The target was the SIS domain of D-galactosamine-6-phosphate deaminase AgaS from Shewanella sp.

Target sequence: LTERLADIRLQSEQPSKRVVFLGGGPLKAIAQEAALKYLELTAGQVVSAFESPLGFRHGPKSLVDSHTQVLVMMSSDPYTRQYDNDLIQELKRDNQALSVLTLSEELLTGSSGLNEVWLGLPFILWCQILAIYKAIQLKVSPDNP

Starting binder: SFLEEYLEKLVDIMEKLIKLMKDDHHHHHHHHHHHSSSARELKKIISEIIEFNDEIDDALESQ

Modelled complex:
Amino acid sequence: LTERLADIRLQSEQPSKRVVFLGGGPLKAIAQEAALKYLELTAGQVVSAFESPLGFRHGPKSLVDSHTQVLVMMSSDPYTRQYDNDLIQELKRDNQALSVLTLSEELLTGSSGLNEVWLGLPFILWCQILAIYKAIQLKVSPDNP
Amino acid sequence: SFLEEYLEKLVDIMEKLIKLMKDDHHHHHHHHHHHSSSARELKKIISEIIEFNDEIDDALESQ
């Protein structure tokens, strides 16, 4: 986990002004929570948004610029994962984003096909760590002016 | 700072979750352990996450 923390810290050091959390199906609710915590912990200094990959592709994809970090939460369902992969390939081909980060259950835990009770927990915890590191970097503290 | 304290707490929770997931994945039945032990431990981790979120919300309100 210590090595993974260094990666999360490095991602938090990206000079982003906007972060978009993407998740399909059940992961959309996880992406929504991640975006809310990011916004709250950074005191609004980073604009945070969430969408499904399909909704993002058909709507606000034009918001992606060199100040926008995109984070994709990969679906475990093979059908939904096709849409995730299609979007990722398109974003990388466009090459407009500051970064495109993909998270998967396999990457976060080293396992796949875990039961449904585990769904979302590694994603939300990873994203919360990211948000805290960013808040520390920005020197935002609700208790310490 | 409290952010650094929250980071430490969140890392501890994440480590417990990853350990539990790896233990459950191995499925070592030779020890006569019931899978209910894994579910009970997961319930504890979920409770810690909920408590952590409440602490953050309280800290943000007191700003």

All structures here were modelled, and every effect on binding is a prediction drawn from them rather than a measurement.

## Variant 1: His25Leu

His25Leu was predicted to be neutral, so the starting design remained the current lead. On the binder's first helix, His25 only grazed target Ser111, and leucine did little more against Ser111 and Ser112, polar loop residues with little to offer a hydrocarbon. Binder Asp24 also lost contact with target Trp118.

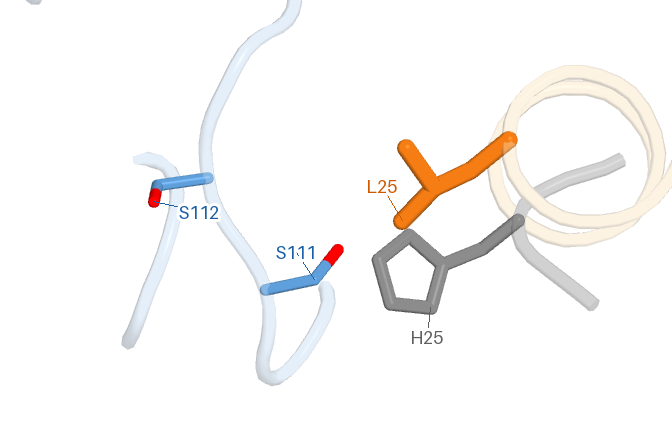
His25Leu, with the old side chain in gray, the new one in orange, and target Ser111 and Ser112 in blue. Only one of the repeated predictions is pictured each time, with dashes for its possible hydrogen bonds; the description keeps to bonds found in a majority of the models.

## Variant 2: Val11Ala, Asp57Ser, Ser62Met

Together, Val11Ala, Asp57Ser and Ser62Met left the ranking about the same and were dropped. Ala11 still reached target Leu5 and added Leu1. On the second helix, Ser57 gave up a salt bridge to target Lys37 but also removed a negative charge near target Glu40, changes that may have cancelled. Position 62 made no lasting contact either way.

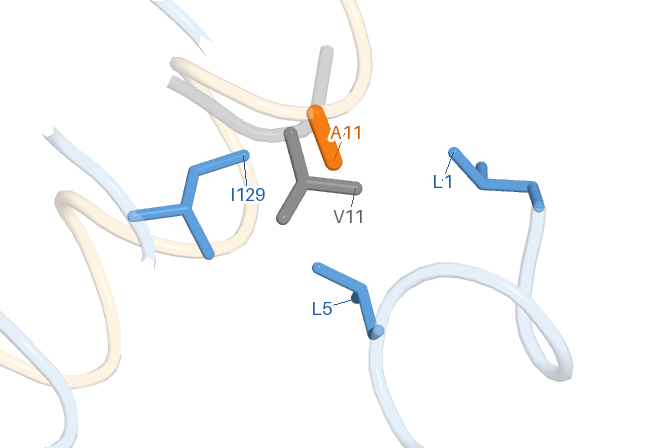
Val11Ala beside target Leu1, Leu5 and Ile129.

## Variant 3: Glu15Gln

Glu15Gln made no appreciable predicted difference and was not kept. Glutamine rested against target Leu1 as glutamate had, suggesting that this first-helix contact did not depend on charge.

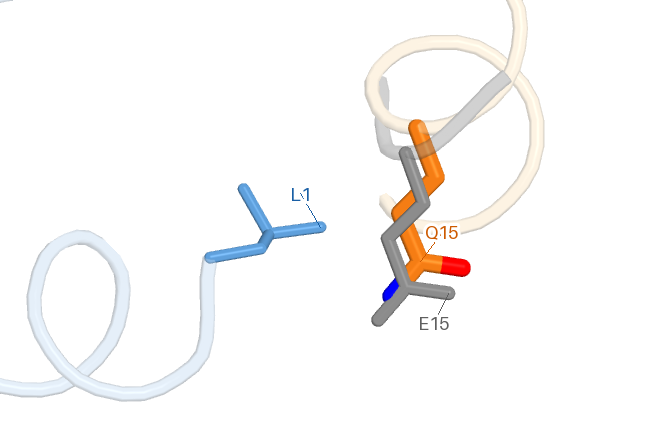
Glu15Gln next to target Leu1.

## Variant 4: Glu4Asp, Leu17Glu

The predicted effect of Glu4Asp with Leu17Glu was negative, and the variant could not be placed reliably on the target. Glu4 had only brushed target Ile136, whereas Leu17 had sat against target Leu121 and Pro122. The cost of burying a carboxylate on that nonpolar surface seemed the likelier cause, although the substitutions were not separated.

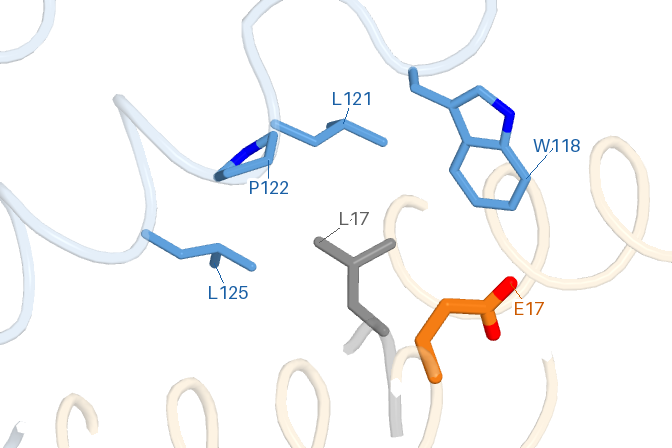
Leu17Glu laid onto the earlier design's pose, with target Trp118, Leu121, Pro122 and Leu125.

## Variant 5: Ile13Val

Ile13Val ranked about level with the current lead, which stayed. Valine preserved the contact with target Leu125, so isoleucine's extra carbon appeared dispensable. Binder Leu7 also picked up target Ile129.

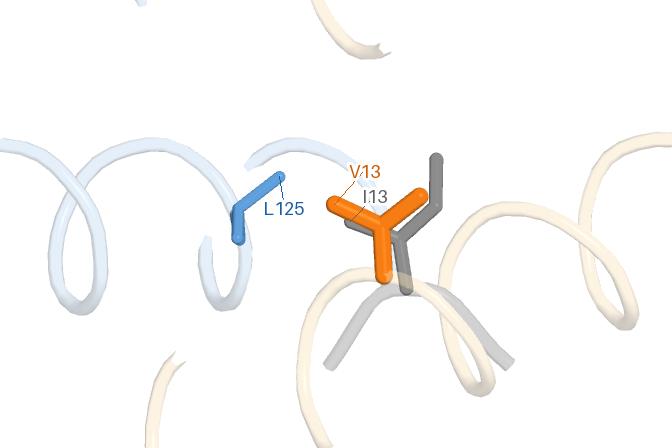
Ile13Val against target Leu125.

## Variant 6: Asp24Lys, His25Phe, Ser62Thr

Combining Asp24Lys, His25Phe and Ser62Thr was predicted to be neutral, and none was retained. Phe25 settled against target Ser111 and Leu114, but Lys24 only skimmed target Leu114 and Trp118, where aspartate had leaned on the tryptophan. A gain at one position may have offset a loss at its neighbour. Thr62 found no steady partner.

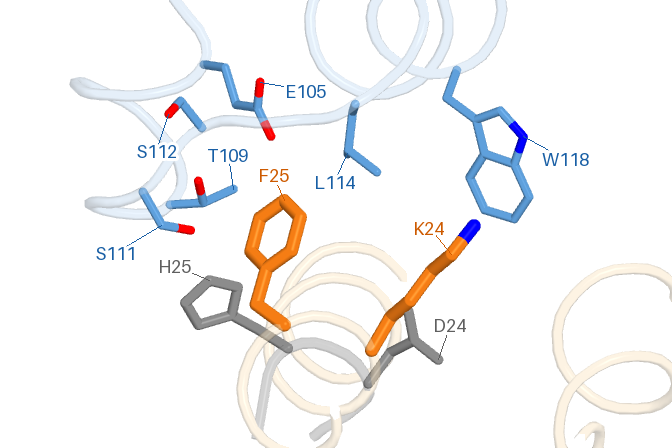
His25Phe and Asp24Lys near target Ser111, Leu114 and Trp118.

## Variant 7: Val11Met

Val11Met was predicted to be beneficial and became the current lead. Valine had contacted target Leu5, while methionine also reached Ile129 and Tyr133. Its longer, flexible side chain probably spanned this hydrophobic patch more fully. Farther along the first helix, binder Met14 gained target Trp126 and binder Lys22 gained target Thr109.

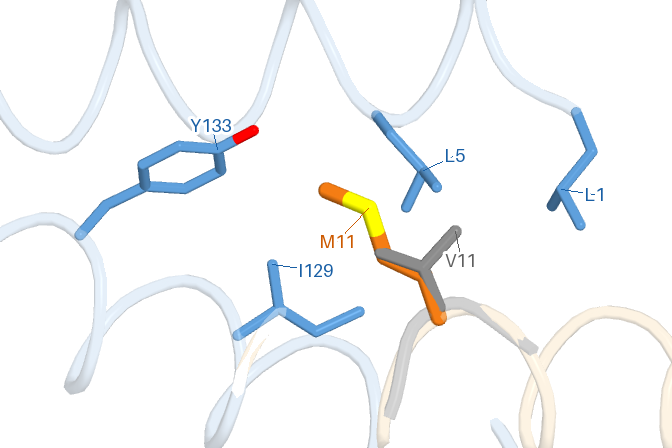
Val11Met among target Leu1, Leu5, Ile129 and Tyr133.

## Variant 8: Leu3His, Met14Ile, Leu42Lys

With Leu3His, Met14Ile and Leu42Lys, the binder was less likely to bind, by the model. No dependable complex emerged. In the current lead, Leu3 had covered target Ala135 and Ile136, Met14 had met target Pro122, Leu125 and Trp126, and Leu42 had touched target Trp118. Added polarity at 3 or 42, or altered shape at 14, could each have been responsible.

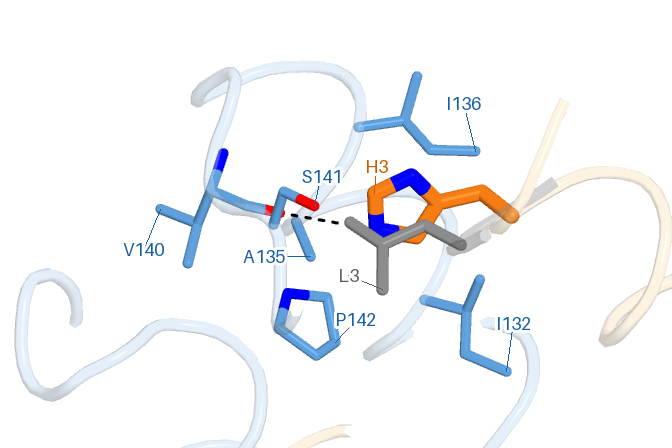
Leu3His near target Ile132, Ala135 and Ile136.

## Variant 9: Met14Val

Met14Val alone was predicted to be strongly deleterious, and the model found no convincing binding arrangement. Valine was probably too short to replace methionine against target Pro122, Leu125 and Trp126. Like the isoleucine in variant 8, it also branches at the beta carbon, crowding bulk near the helical backbone.

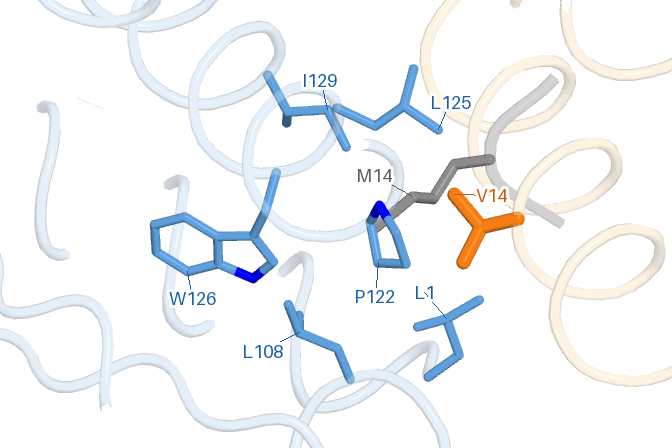
Met14Val with target Pro122, Leu125, Trp126 and Ile129.

## Variant 10: Lys22Pro

Lys22Pro ranked lower, and its position on the target was uncertain. Lys22 had lain against target Thr109, close to the like charge of target Arg4. Proline removes that charge but lacks the backbone amide hydrogen a helix needs, so distortion of the first helix plausibly outweighed any relief.

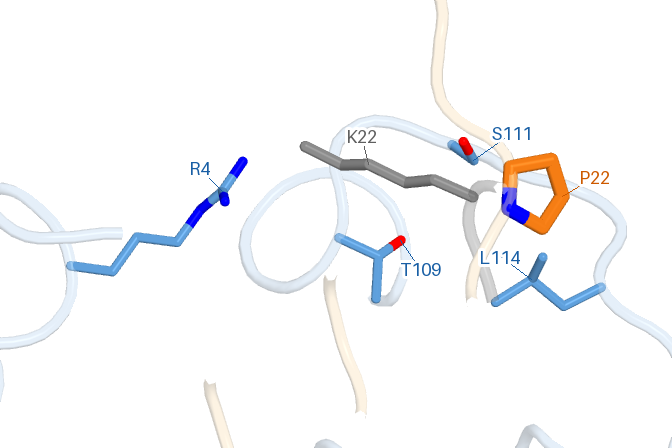
Lys22Pro near target Arg4 and Thr109.

## Variant 11: His25Asp, Asp57Glu, Leu60Arg

His25Asp, Asp57Glu and Leu60Arg had a negative predicted effect as a group. With no trustworthy complex, only the old contacts offered clues. His25 had rested on target Leu114 and Leu60 on target Glu40 and Leu41, so new charges may have spoiled that packing. Lengthening Asp57 could also have disturbed its salt bridge to target Lys37.

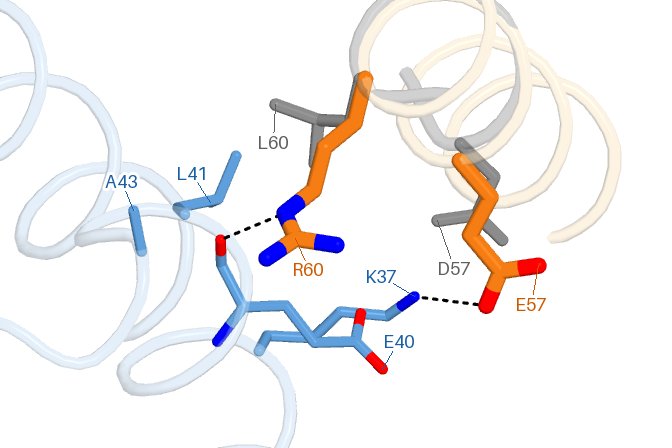
Leu60Arg and Asp57Glu beside target Lys37, Glu40 and Leu41.

## Variant 12: Met14Leu, Asn53Trp

Met14Leu with Asn53Trp ranked higher, and both were carried forward. Leu14 kept target Pro122, Leu125 and Trp126 and added Leu5 and Ile129. Branching farther from the backbone than valine or isoleucine may have let leucine fill this site. On the second helix, Trp53 hydrogen-bonded to target Gln128 as asparagine had, and also packed against it. Either substitution, or both, could have supplied the gain.

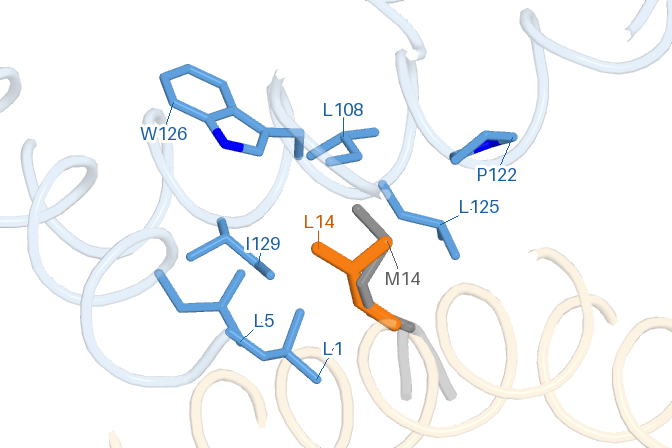
Met14Leu among target Leu5, Pro122, Leu125, Trp126 and Ile129.

## Variant 13: Leu7Gly

Leu7Gly was predicted to be deleterious. Leucine had nestled against target Ile132 and Tyr133, which glycine scarcely reached. Lost hydrophobic burial was a likely cause, perhaps compounded by glycine loosening the first helix.

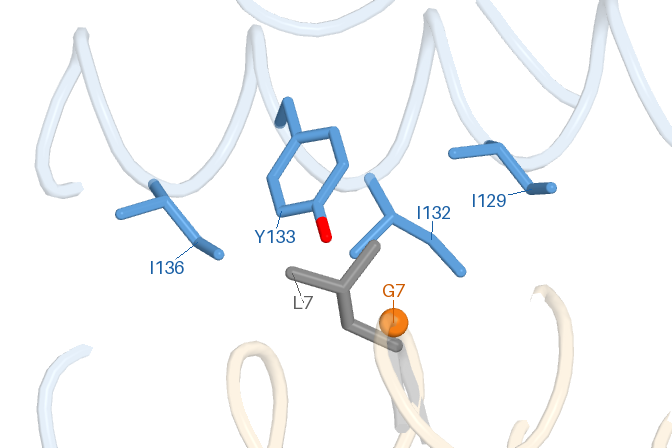
Leu7Gly opposite target Ile132 and Tyr133.

## Variant 14: Ser1Asn, Leu7Ala

Ser1Asn with Leu7Ala ranked below the current lead. The binder's first residue had no stable contact before or after, while Ala7 held target Tyr133 but lost Ile132. Because alanine favors helices, this result and the glycine one together pointed to a need for nonpolar bulk at position 7.

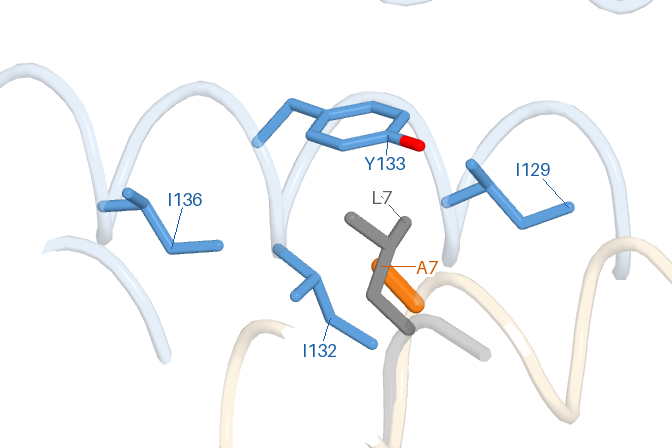
Leu7Ala with target Ile129, Ile132, Tyr133 and Ile136.

## Variant 15: Ala59Trp

The predicted effect of Ala59Trp was positive, making this the current lead. Alanine, late in the second helix, had made no steady contact, and tryptophan only brushed target Leu41 and Lys139, which hardly explained the gain. The effect may have been indirect: binder Ile56 now met target Leu41 and binder Leu60 met target Glu40, although the first helix lost contacts with target Leu114 and Trp118.

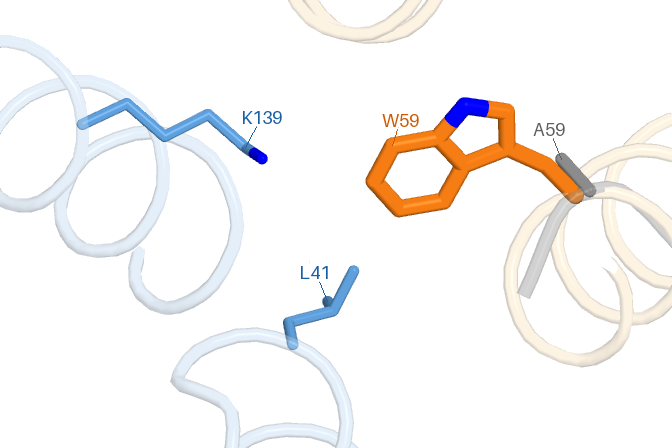
Ala59Trp near target Leu41 and Lys139.

## Variant 16: Met11Ala, Ile49Val

Met11Ala paired with Ile49Val was predicted to be neutral and was set aside. Ala11 kept target Leu5 but lost Ile129, while Val49 matched isoleucine's contacts with target Leu121 and Leu125. Given methionine's earlier benefit, something may have compensated, perhaps Val49 or a new salt bridge from binder Glu15 to target Arg4. Alternatively, Met11 mattered less once binder Leu14 also reached target Ile129.

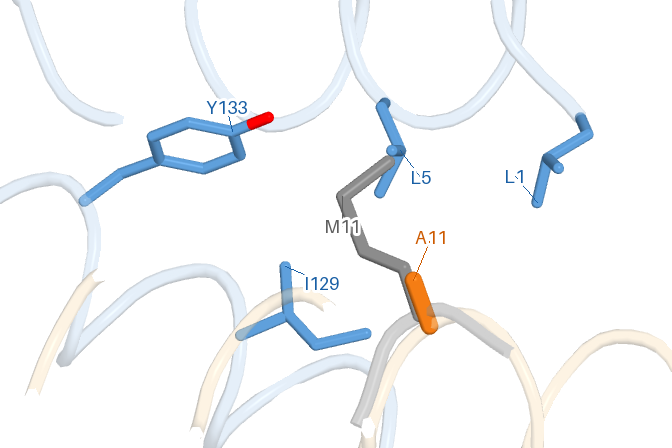
Met11Ala beside target Leu5, Ile129 and Tyr133.

## Variant 17: Leu42Lys

Leu42Lys left the ranking essentially unchanged and was not adopted. From the second helix, lysine still lay against target Trp118, presumably using its aliphatic stem. That tolerance suggested Leu3His or Met14Ile had been the problem in variant 8, though the background had since changed.

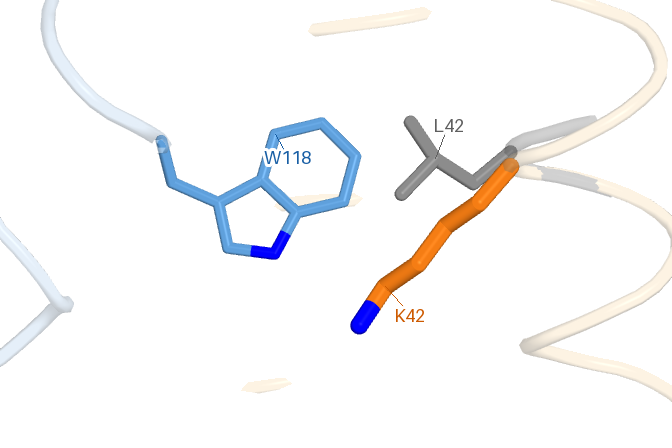
Leu42Lys against target Trp118.

## Variant 18: Asp24Val, His25Leu, Ile49Val

Asp24Val, His25Leu and Ile49Val made the design more likely to bind, by the model, and all were kept. Asp24 had only grazed target Leu114, whereas valine engaged both Leu114 and Trp118. Leu25 gave up histidine's hydrogen bond to target Glu105 but spread across target Thr109, Ser111, Gly113 and Leu114. Val49 kept the same partners. His25Leu had been neutral in the starting design, so a joint hydrophobic patch at 24 and 25 was a plausible explanation, but no substitution could be credited alone.

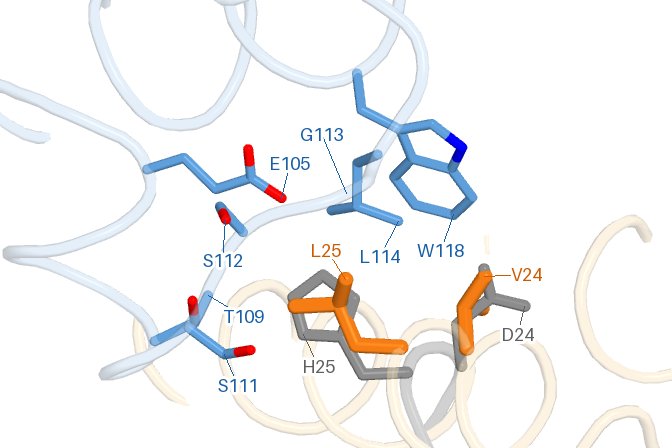
His25Leu and Asp24Val with target Thr109, Ser111, Gly113, Leu114 and Trp118.

## The final design

Variant 18 was the best overall and ranked far higher than the start, with a confidently predicted interface. It carried Val11Met, Met14Leu, Asp24Val, His25Leu, Ile49Val, Asn53Trp and Ala59Trp.

Final binder: SFLEEYLEKLMDILEKLIKLMKDVLHHHHHHHHHHSSSARELKKIISEVIEFWDEIDDWLESQ

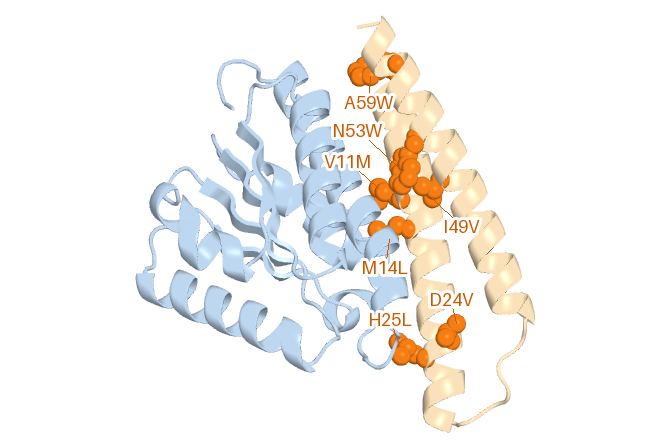
The final complex, with the target in pale blue, the binder in pale orange, and side chains that differ from the start as orange spheres.

## What the predictions favored

The predictions favored a long hydrophobic face on the binder's first helix, laid against the target from Trp118 to Ile136. At its centre, binder position 14 suited leucine or methionine, reaching target Pro122, Leu125 and Trp126. Binder position 7 needed leucine's bulk against target Ile132 and Tyr133, and position 17 appeared to need a nonpolar residue against target Leu121 and Pro122. Methionine ranked above valine at binder position 11, although alanine was tolerated in combinations. Valine and leucine at binder positions 24 and 25, both covering target Leu114, belonged to the best design.

On the second helix, the best-ranked designs had an aliphatic residue at 49, tryptophan at 53 against target Gln128, tryptophan at 59 on the rim, and leucine at 60 beside target Glu40. Binder positions 13, 15, 42 and 62 tolerated the changes seen in neutral variants.

The predictions argued against valine at binder position 14 above all, and against glycine or alanine at 7 and proline at 22. Less certainly, because they were tried only alongside other substitutions, they disfavored isoleucine at 14, histidine at 3, glutamate at 17, aspartate at 25 and arginine at 60.